# Editing a nanobody against a HigA family antidote protein

The target is an addiction module antidote protein of the HigA family, from Bacteroidota.

Target sequence: MNNLKKSHTFPLIHPGTILKEDVIETRNLTVTSAADYLQISRPMLSNILNGKAAITASMAIRIAAVFGGTASIWVDLQSEYDLRKAEMEFAAHPIEFQSVA

The site is mostly helical. It combines hydrophobic target residues (Ile18, Ile73, Trp74, Leu77) with acidic ones (Glu21, Asp22, Asp76, Glu80), and a loop adds Phe10 and Ile13. The binder is a 126-residue nanobody that engages the site mainly through its CDR1 and CDR3 loops.

Starting sequence: DVQLVESGGGLVQAGGSLRVSCAASGRTYILYRMGWFRQAPGKEREFVAAISLDDGSTYYADSVKGRFTISRDSAKNTVYLQMNSLKPEDTAVYYCAAQITMNSRYIYQAGYYFYWGQGTQVTVSS

Structure prediction before any mutation:
Amino acid sequence: MNNLKKSHTFPLIHPGTILKEDVIETRNLTVTSAADYLQISRPMLSNILNGKAAITASMAIRIAAVFGGTASIWVDLQSEYDLRKAEMEFAAHPIEFQSVA
Amino acid sequence: DVQLVESGGGLVQAGGSLRVSCAASGRTYILYRMGWFRQAPGKEREFVAAISLDDGSTYYADSVKGRFTISRDSAKNTVYLQMNSLKPEDTAVYYCAAQITMNSRYIYQAGYYFYWGQGTQVTVSS
């Protein structure tokens, strides 16, 4: 498995920005009202939308229930983001590993 | 936001050819894959073809392999579906769609495409 092609050619986008710009704002919802629909606090939602907190599996289920679509998409987006971010961090500060495989 | 706009549909005789286009605009850098689904009256939307925007890998439904070719112009964020040897069974509304996840497990499933165009009609007369 090698995700380097995607991480080299595409910008690193936190999935919270997709939730913010393509789901919440397109429905003309405020952060407060969207948080109410999701049954979470406004600060919790704000952290996700600003890239400060992850979309957990539990949150993915809430998003799909409230806004439609498939919860697993959000899990995949978060996993892809986390891996790409870690790859960039290791590329910037390389660590040598001794393989035992 | 992302918008997908199809063009190029029309009426063509069986055995003929047609090319449909889909132009993506807006935040297109989030798209990993673009493709085509089609829907005939009274039927569910079915996968036709897709292309990965990172490496150009292509995917086709068995019913169109060898007859349809998907390609892209990355400079214009546009994908094309060249449809050759058209049959009356190919008559449908053709929808452009886009995925934002790299997970290849979902290539063939309409429910895992995040953005959709409004569709273009293709009619193949016998």

Numbering is sequential along each chain and follows no antibody scheme. Edited positions always belong to the binder, and each variant is built on and compared with the baseline, the best design so far. All structures and outcomes here are computed predictions, untested by experiment.

## Ile100Asn

Ile100 in CDR3 rests against target Ile18 and Leu77. Ile100Asn leaves the nanobody a far weaker predicted binder. The variant cannot be placed reliably on the target, but a polar amide is probably a poor partner for these aliphatic side chains. Ile100 stays.

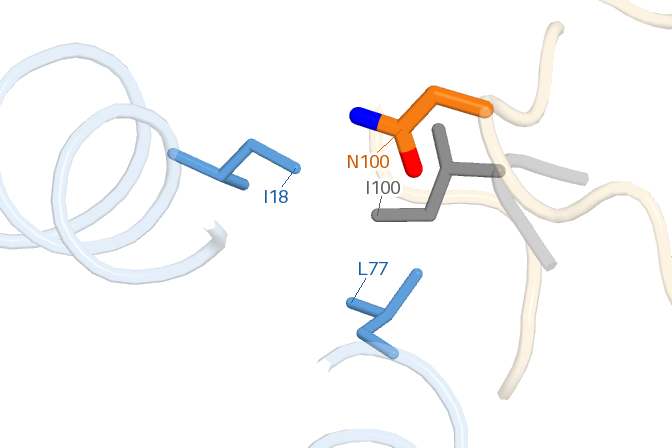
Ile100Asn beside target Ile18 and Leu77, with the old side chain gray, the new one orange and target residues blue. Here and below, any dashes link polar atoms that lie close in one sampled model; the text counts only contacts that most of the models share.

## Met102Phe

Met102 in CDR3 lies against target Glu80 and forms a backbone hydrogen bond with it. Incorporating Met102Phe is expected to leave affinity about the same. Phenylalanine keeps both interactions, suggesting that neither requires methionine. The baseline is unchanged.

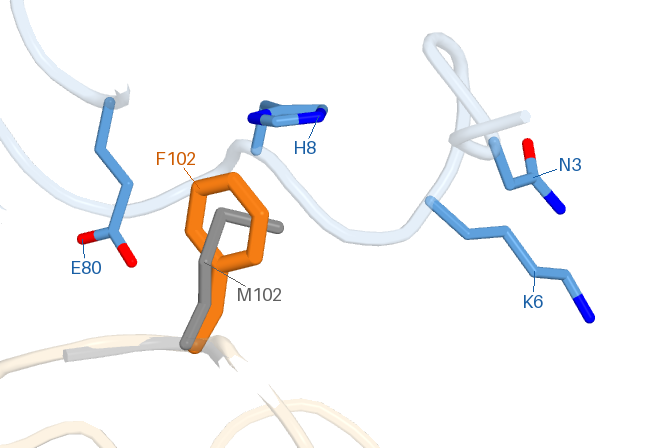
Met102Phe with target Asn3, Lys6, His8 and Glu80.

## Met102Tyr and Tyr112His

Met102, next to target Glu80, now changes together with CDR3's Tyr112, which touches target Thr70 and Ile73. The variant is predicted to associate about as readily as the baseline. Tyr102 keeps its hold on target Glu80 and reaches Ser7, while His112 trades the tyrosine's packing for a hydrogen bond to target Ser72. Gains and losses may balance, and neither edit is kept.

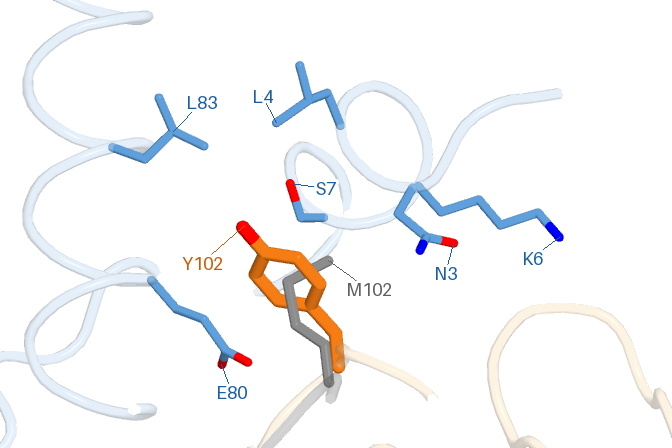
Met102Tyr among target residues including Ser7, Glu80 and Leu83.

## Gly111Ile and Tyr115Asp

In CDR3, Gly111 grazes target Thr70 and Ile73, and Tyr115 leans on and hydrogen-bonds to target Asp22. In the prediction, the pair appears to compromise binding. No dependable bound structure emerges. Repulsion between two aspartates is plausible, as is crowding where glycine was. Both edits are dropped.

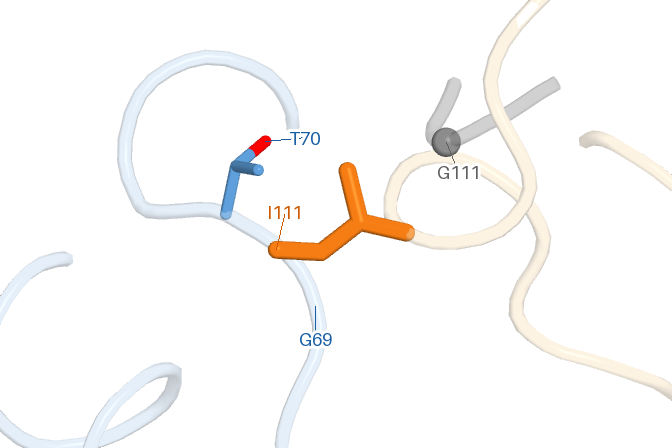
Gly111Ile beside target Gly69 and Thr70.

## Thr101Tyr and Phe114Tyr

Also in CDR3, Thr101 hydrogen-bonds to target Glu80, and Phe114 sits against target Ile18 and Trp74. These edits yield a far weaker predicted binder. Its placement is uncertain, so the cause is open: a ring may be too large at 101, or a hydroxyl at 114 costly to bury. The baseline stands.

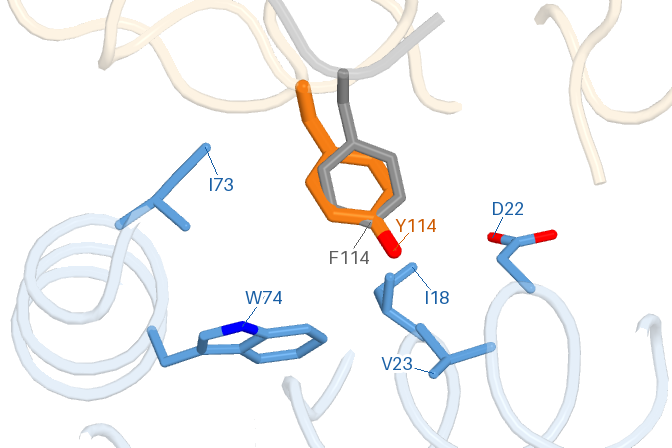
Phe114Tyr with target Ile18, Asp22, Val23, Ile73 and Trp74.

## Tyr106Arg and Tyr112His

Tyr106 in CDR3 only brushes target Ser72 and Asp76, while Tyr112 covers target Thr70 and Ile73. Incorporating both edits is expected to boost affinity. Arg106 forms a salt bridge with target Asp76, and His112 hydrogen-bonds to target Ser72 while touching Ile73. Charge pairing is an attractive explanation, since Tyr112His brought no net gain alongside Met102Tyr, but neither edit is tested alone. This variant becomes the baseline.

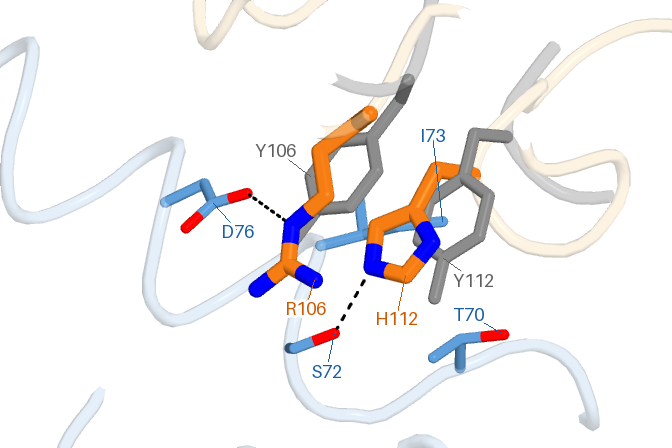
Tyr106Arg and Tyr112His with target Thr70, Ser72, Ile73 and Asp76.

## Tyr32Gln and Phe114Ile

In this baseline, Tyr32 of CDR1 has no consistent partner, while Phe114 contacts target Ile18, Ile73 and Trp74. The variant is predicted to associate less readily. Gln32 meets target Phe10, but Ile114 retains only target Ile73, suggesting that it cannot span the hydrophobic patch as the ring does. Neither edit is kept.

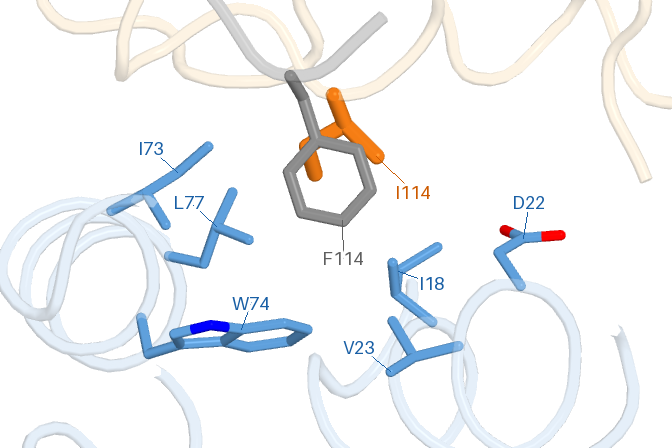
Phe114Ile among target residues including Ile18, Ile73 and Trp74.

## Tyr115Phe

Tyr115 hydrogen-bonds to target Asp22, and this edit removes its hydroxyl. As modelled, Tyr115Phe appears to boost binding. The ring now rests against that aspartate without the hydrogen bond. Perhaps the bond did not repay the cost of stripping water from its partners, though the contacts alone do not explain the gain. Phe115 joins the baseline.

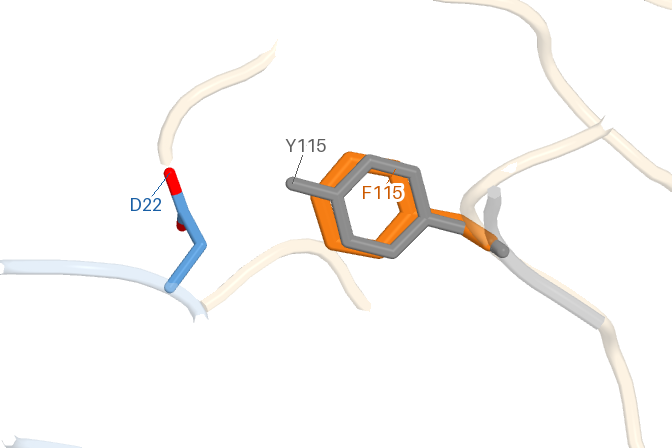
Tyr115Phe beside target Asp22.

## Leu31Phe and Gly111Lys

Leu31 in CDR1 skims target Phe10, and Gly111 makes a backbone hydrogen bond to target Thr70. The edits leave a roughly equal predicted binder. Phe31 remains peripheral and Lys111 keeps the backbone bond, so the new side chains seem to add little. The baseline stays.

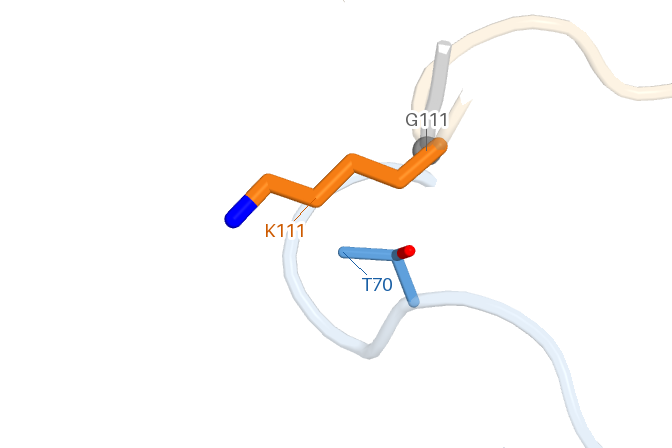
Gly111Lys beside target Thr70.

## Thr101Val

In the current baseline, Thr101 lies against target Asp76 and Leu77. Incorporating Thr101Val is expected to reduce affinity. Valine keeps those contacts, but binder Met102 loses its packing with target Glu80, and binder His112 with target Ile73. Because valine nearly matches threonine in shape, the hydroxyl probably matters in these acidic surroundings. Thr101 stays.

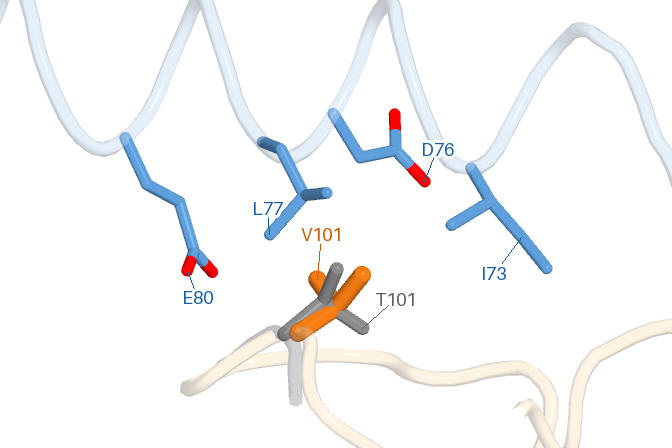
Thr101Val with target Ile73, Asp76, Leu77 and Glu80.

## Arg27Tyr and Tyr32Thr

In CDR1, Arg27 forms salt bridges with target Glu21 and Asp22, and Tyr32 now touches target Phe10. The variant is predicted to associate far less readily than the baseline. Thr32 still reaches target Phe10, whereas Tyr27 finds no lasting partner. The lost charge pairing is the likelier cause, although it is not isolated. Both edits are discarded.

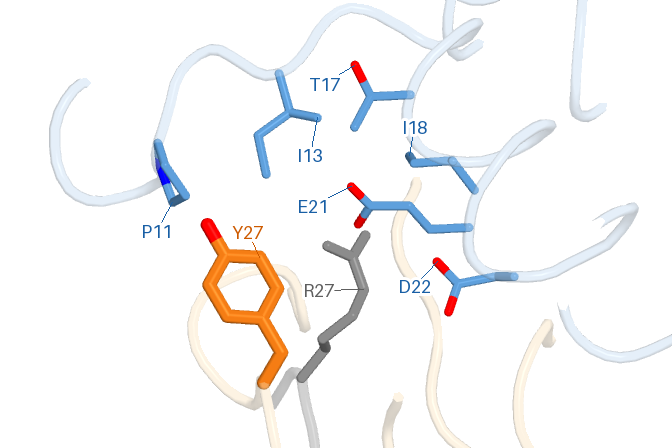
Arg27Tyr among target residues including Glu21 and Asp22.

## Ile100Leu and Thr101Trp

Ile100 contacts target Leu77, and Thr101 contacts target Asp76 and Leu77. In the prediction, this pair appears to compromise binding severely. Leu100 touches target Ile18 and Leu77, but Trp101 turns toward the target's Phe10 loop and Arg84, and binder Met102 loses its backbone bond to target Glu80. The bulky indole may be distorting the fit. Neither edit is kept.

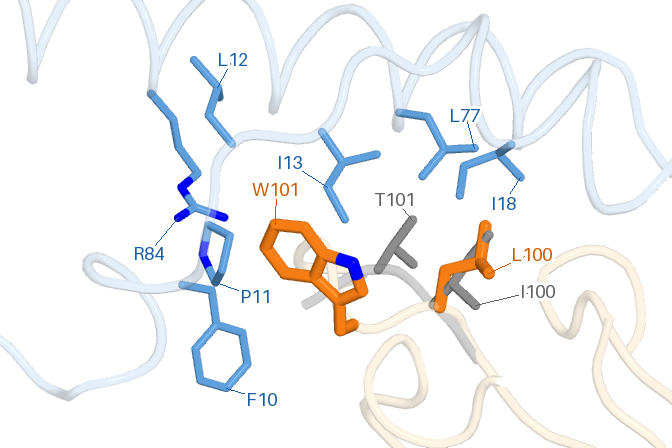
Ile100Leu and Thr101Trp near target Phe10, Ile18, Leu77 and Arg84, with the old binder laid onto the new pose.

## Asp54Gly

Asp54 in CDR2 sits against target Phe10. Asp54Gly leaves the nanobody about as good a predicted binder. Glycine makes only glancing contact with target Lys6 and Phe10, which suggests that the aspartate contributes little overall. The edit is not carried forward.

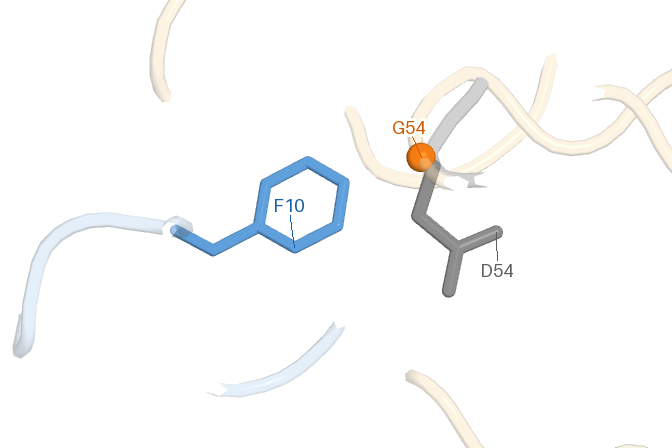
Asp54Gly beside target Phe10.

## Asp54His and Gly111Asp

Asp54 touches target Phe10, and Gly111 has its backbone bond to target Thr70. Incorporating these edits is expected to raise affinity. Both contacts persist. Elsewhere, binder Thr101 exchanges its packing for a hydrogen bond to target Glu80, and binder Met102 gains target Phe10 and Arg84. Histidine may suit an aromatic neighbour better than aspartate does, but the credit cannot be divided. Both edits enter the baseline.

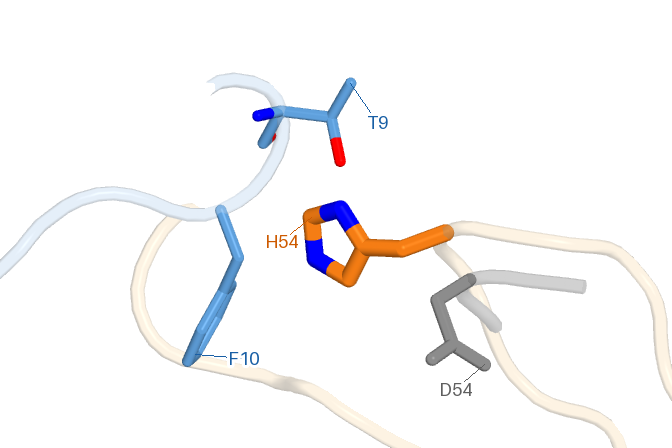
Asp54His beside target Thr9 and Phe10.

## Leu31Trp and Thr101Asn

Leu31 lies at the fringe of target Phe10, and Thr101 hydrogen-bonds to target Glu80. The variant is predicted to associate far less readily. Trp31 stays marginal, while Asn101 bonds instead to target Asp76 and the backbone of target Ile73. Binder Asp1 and Ile30 also lose contacts, so the new bonds may come at the expense of the wider fit. The baseline holds.

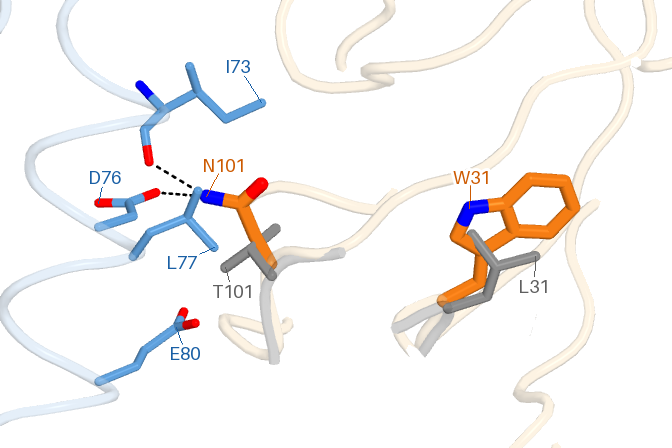
Thr101Asn and Leu31Trp, with target Ile73, Asp76, Leu77 and Glu80.

## Asp111Gly and His112Tyr

These edits restore starting residues. Asp111 has a backbone bond to target Thr70, and His112 bonds to target Ser72 and touches Ile73. As modelled, the reversal appears to impair binding. All those contacts survive and Tyr112 adds packing, so contacts do not explain the loss. Asp111 and His112 remain.

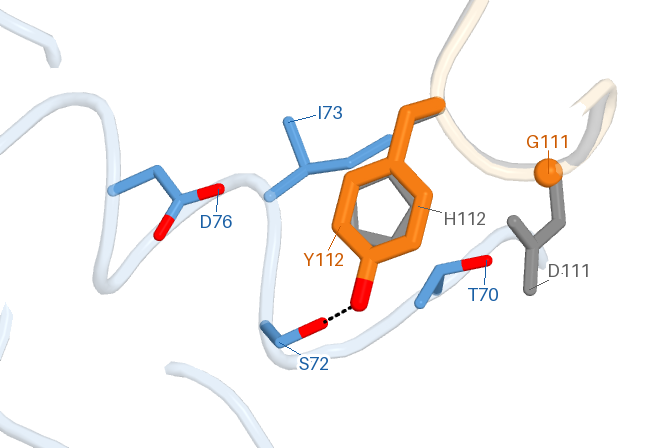
Asp111Gly and His112Tyr with target Thr70, Ser72, Ile73 and Asp76.

## His54Ser and Met102Tyr

His54 touches target Phe10, and Met102 lies among target Phe10, Glu80 and Arg84. The pair gives a weaker predicted binder. Ser54 keeps its contact, but Tyr102 holds only target Glu80, and binder Thr101 loses its hydrogen bond there. Tyr102 was tolerated in an earlier pair, so the cost may lie in losing histidine or methionine's more recent contacts. Neither edit is kept.

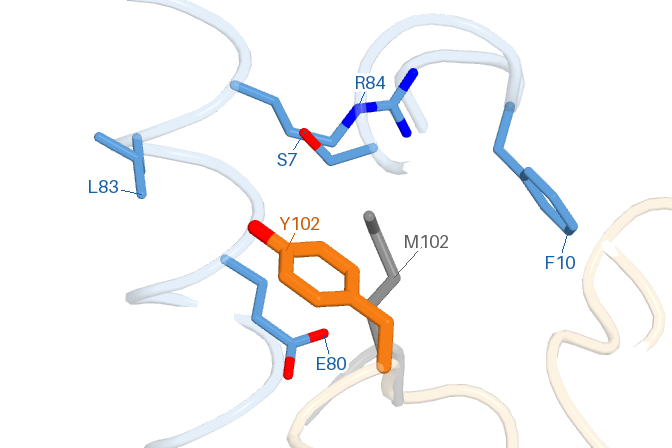
Met102Tyr among target residues including Phe10, Glu80 and Arg84.

## Ile100Trp and Phe114Gln

Ile100 touches target Leu77, and Phe114 nestles among target Ile18, Val23, Ile73 and Trp74. Incorporating both edits is expected to reduce affinity sharply. Gln114 keeps only target Ile73, while Trp100 spreads over target Ile18, Ile73, Trp74 and Leu77. Covering the patch from another position apparently does not replace the phenylalanine, and the added bulk may carry its own cost. Both edits are dropped.

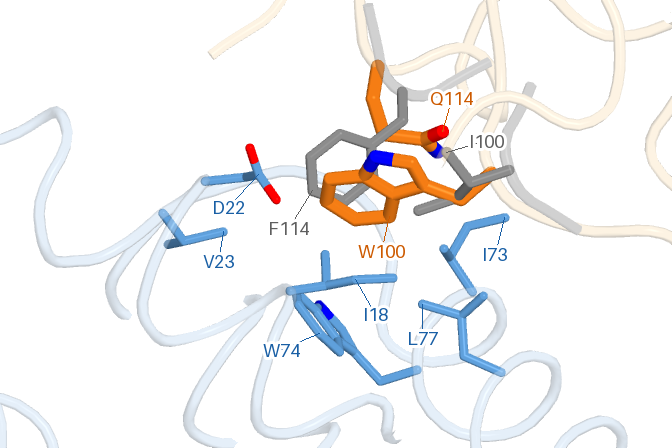
Ile100Trp and Phe114Gln among target residues including Ile18, Val23, Ile73, Trp74 and Leu77.

## The final design and what the target wants

The best design carries Asp54His, Tyr106Arg, Gly111Asp, Tyr112His and Tyr115Phe. It is predicted to bind far better than the starting nanobody, and its interface is modelled with confidence.

Final sequence: DVQLVESGGGLVQAGGSLRVSCAASGRTYILYRMGWFRQAPGKEREFVAAISLHDGSTYYADSVKGRFTISRDSAKNTVYLQMNSLKPEDTAVYYCAAQITMNSRRIYQADHYFFWGQGTQVTVSS

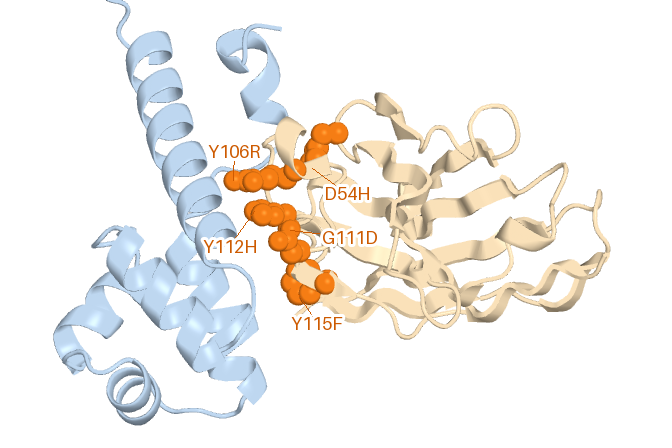
The final complex, with the target pale blue, the binder pale orange and side chains that differ from the start as orange spheres.

The predictions favor a hydrophobic centre on the binder, with Ile100 against target Leu77 and Phe114 among target Ile18, Val23, Ile73 and Trp74. Around it they favor positive charges facing the acids: Arg27 for target Glu21 and Asp22, and Arg106 for target Asp76. Much of this evidence comes from paired edits. Single edits show a preference for isoleucine over asparagine at 100, phenylalanine over tyrosine at 115, and threonine over valine at 101, where a small hydroxyl-bearing side chain can reach target Glu80.

Binder His54 by target Phe10, Asp111 by target Thr70 and His112 by target Ser72 are favored in combination with other edits. Binder positions 102 and 111 make backbone hydrogen bonds and tolerate some variety, although flexible Met102 appears to suit the final interface.

The predictions argue against polar residues in the hydrophobic centre, larger side chains at 101, removing the charge at 27, and probably an acid at 115. Added contacts alone are a poor guide, since several variants gain them while their predicted binding falls.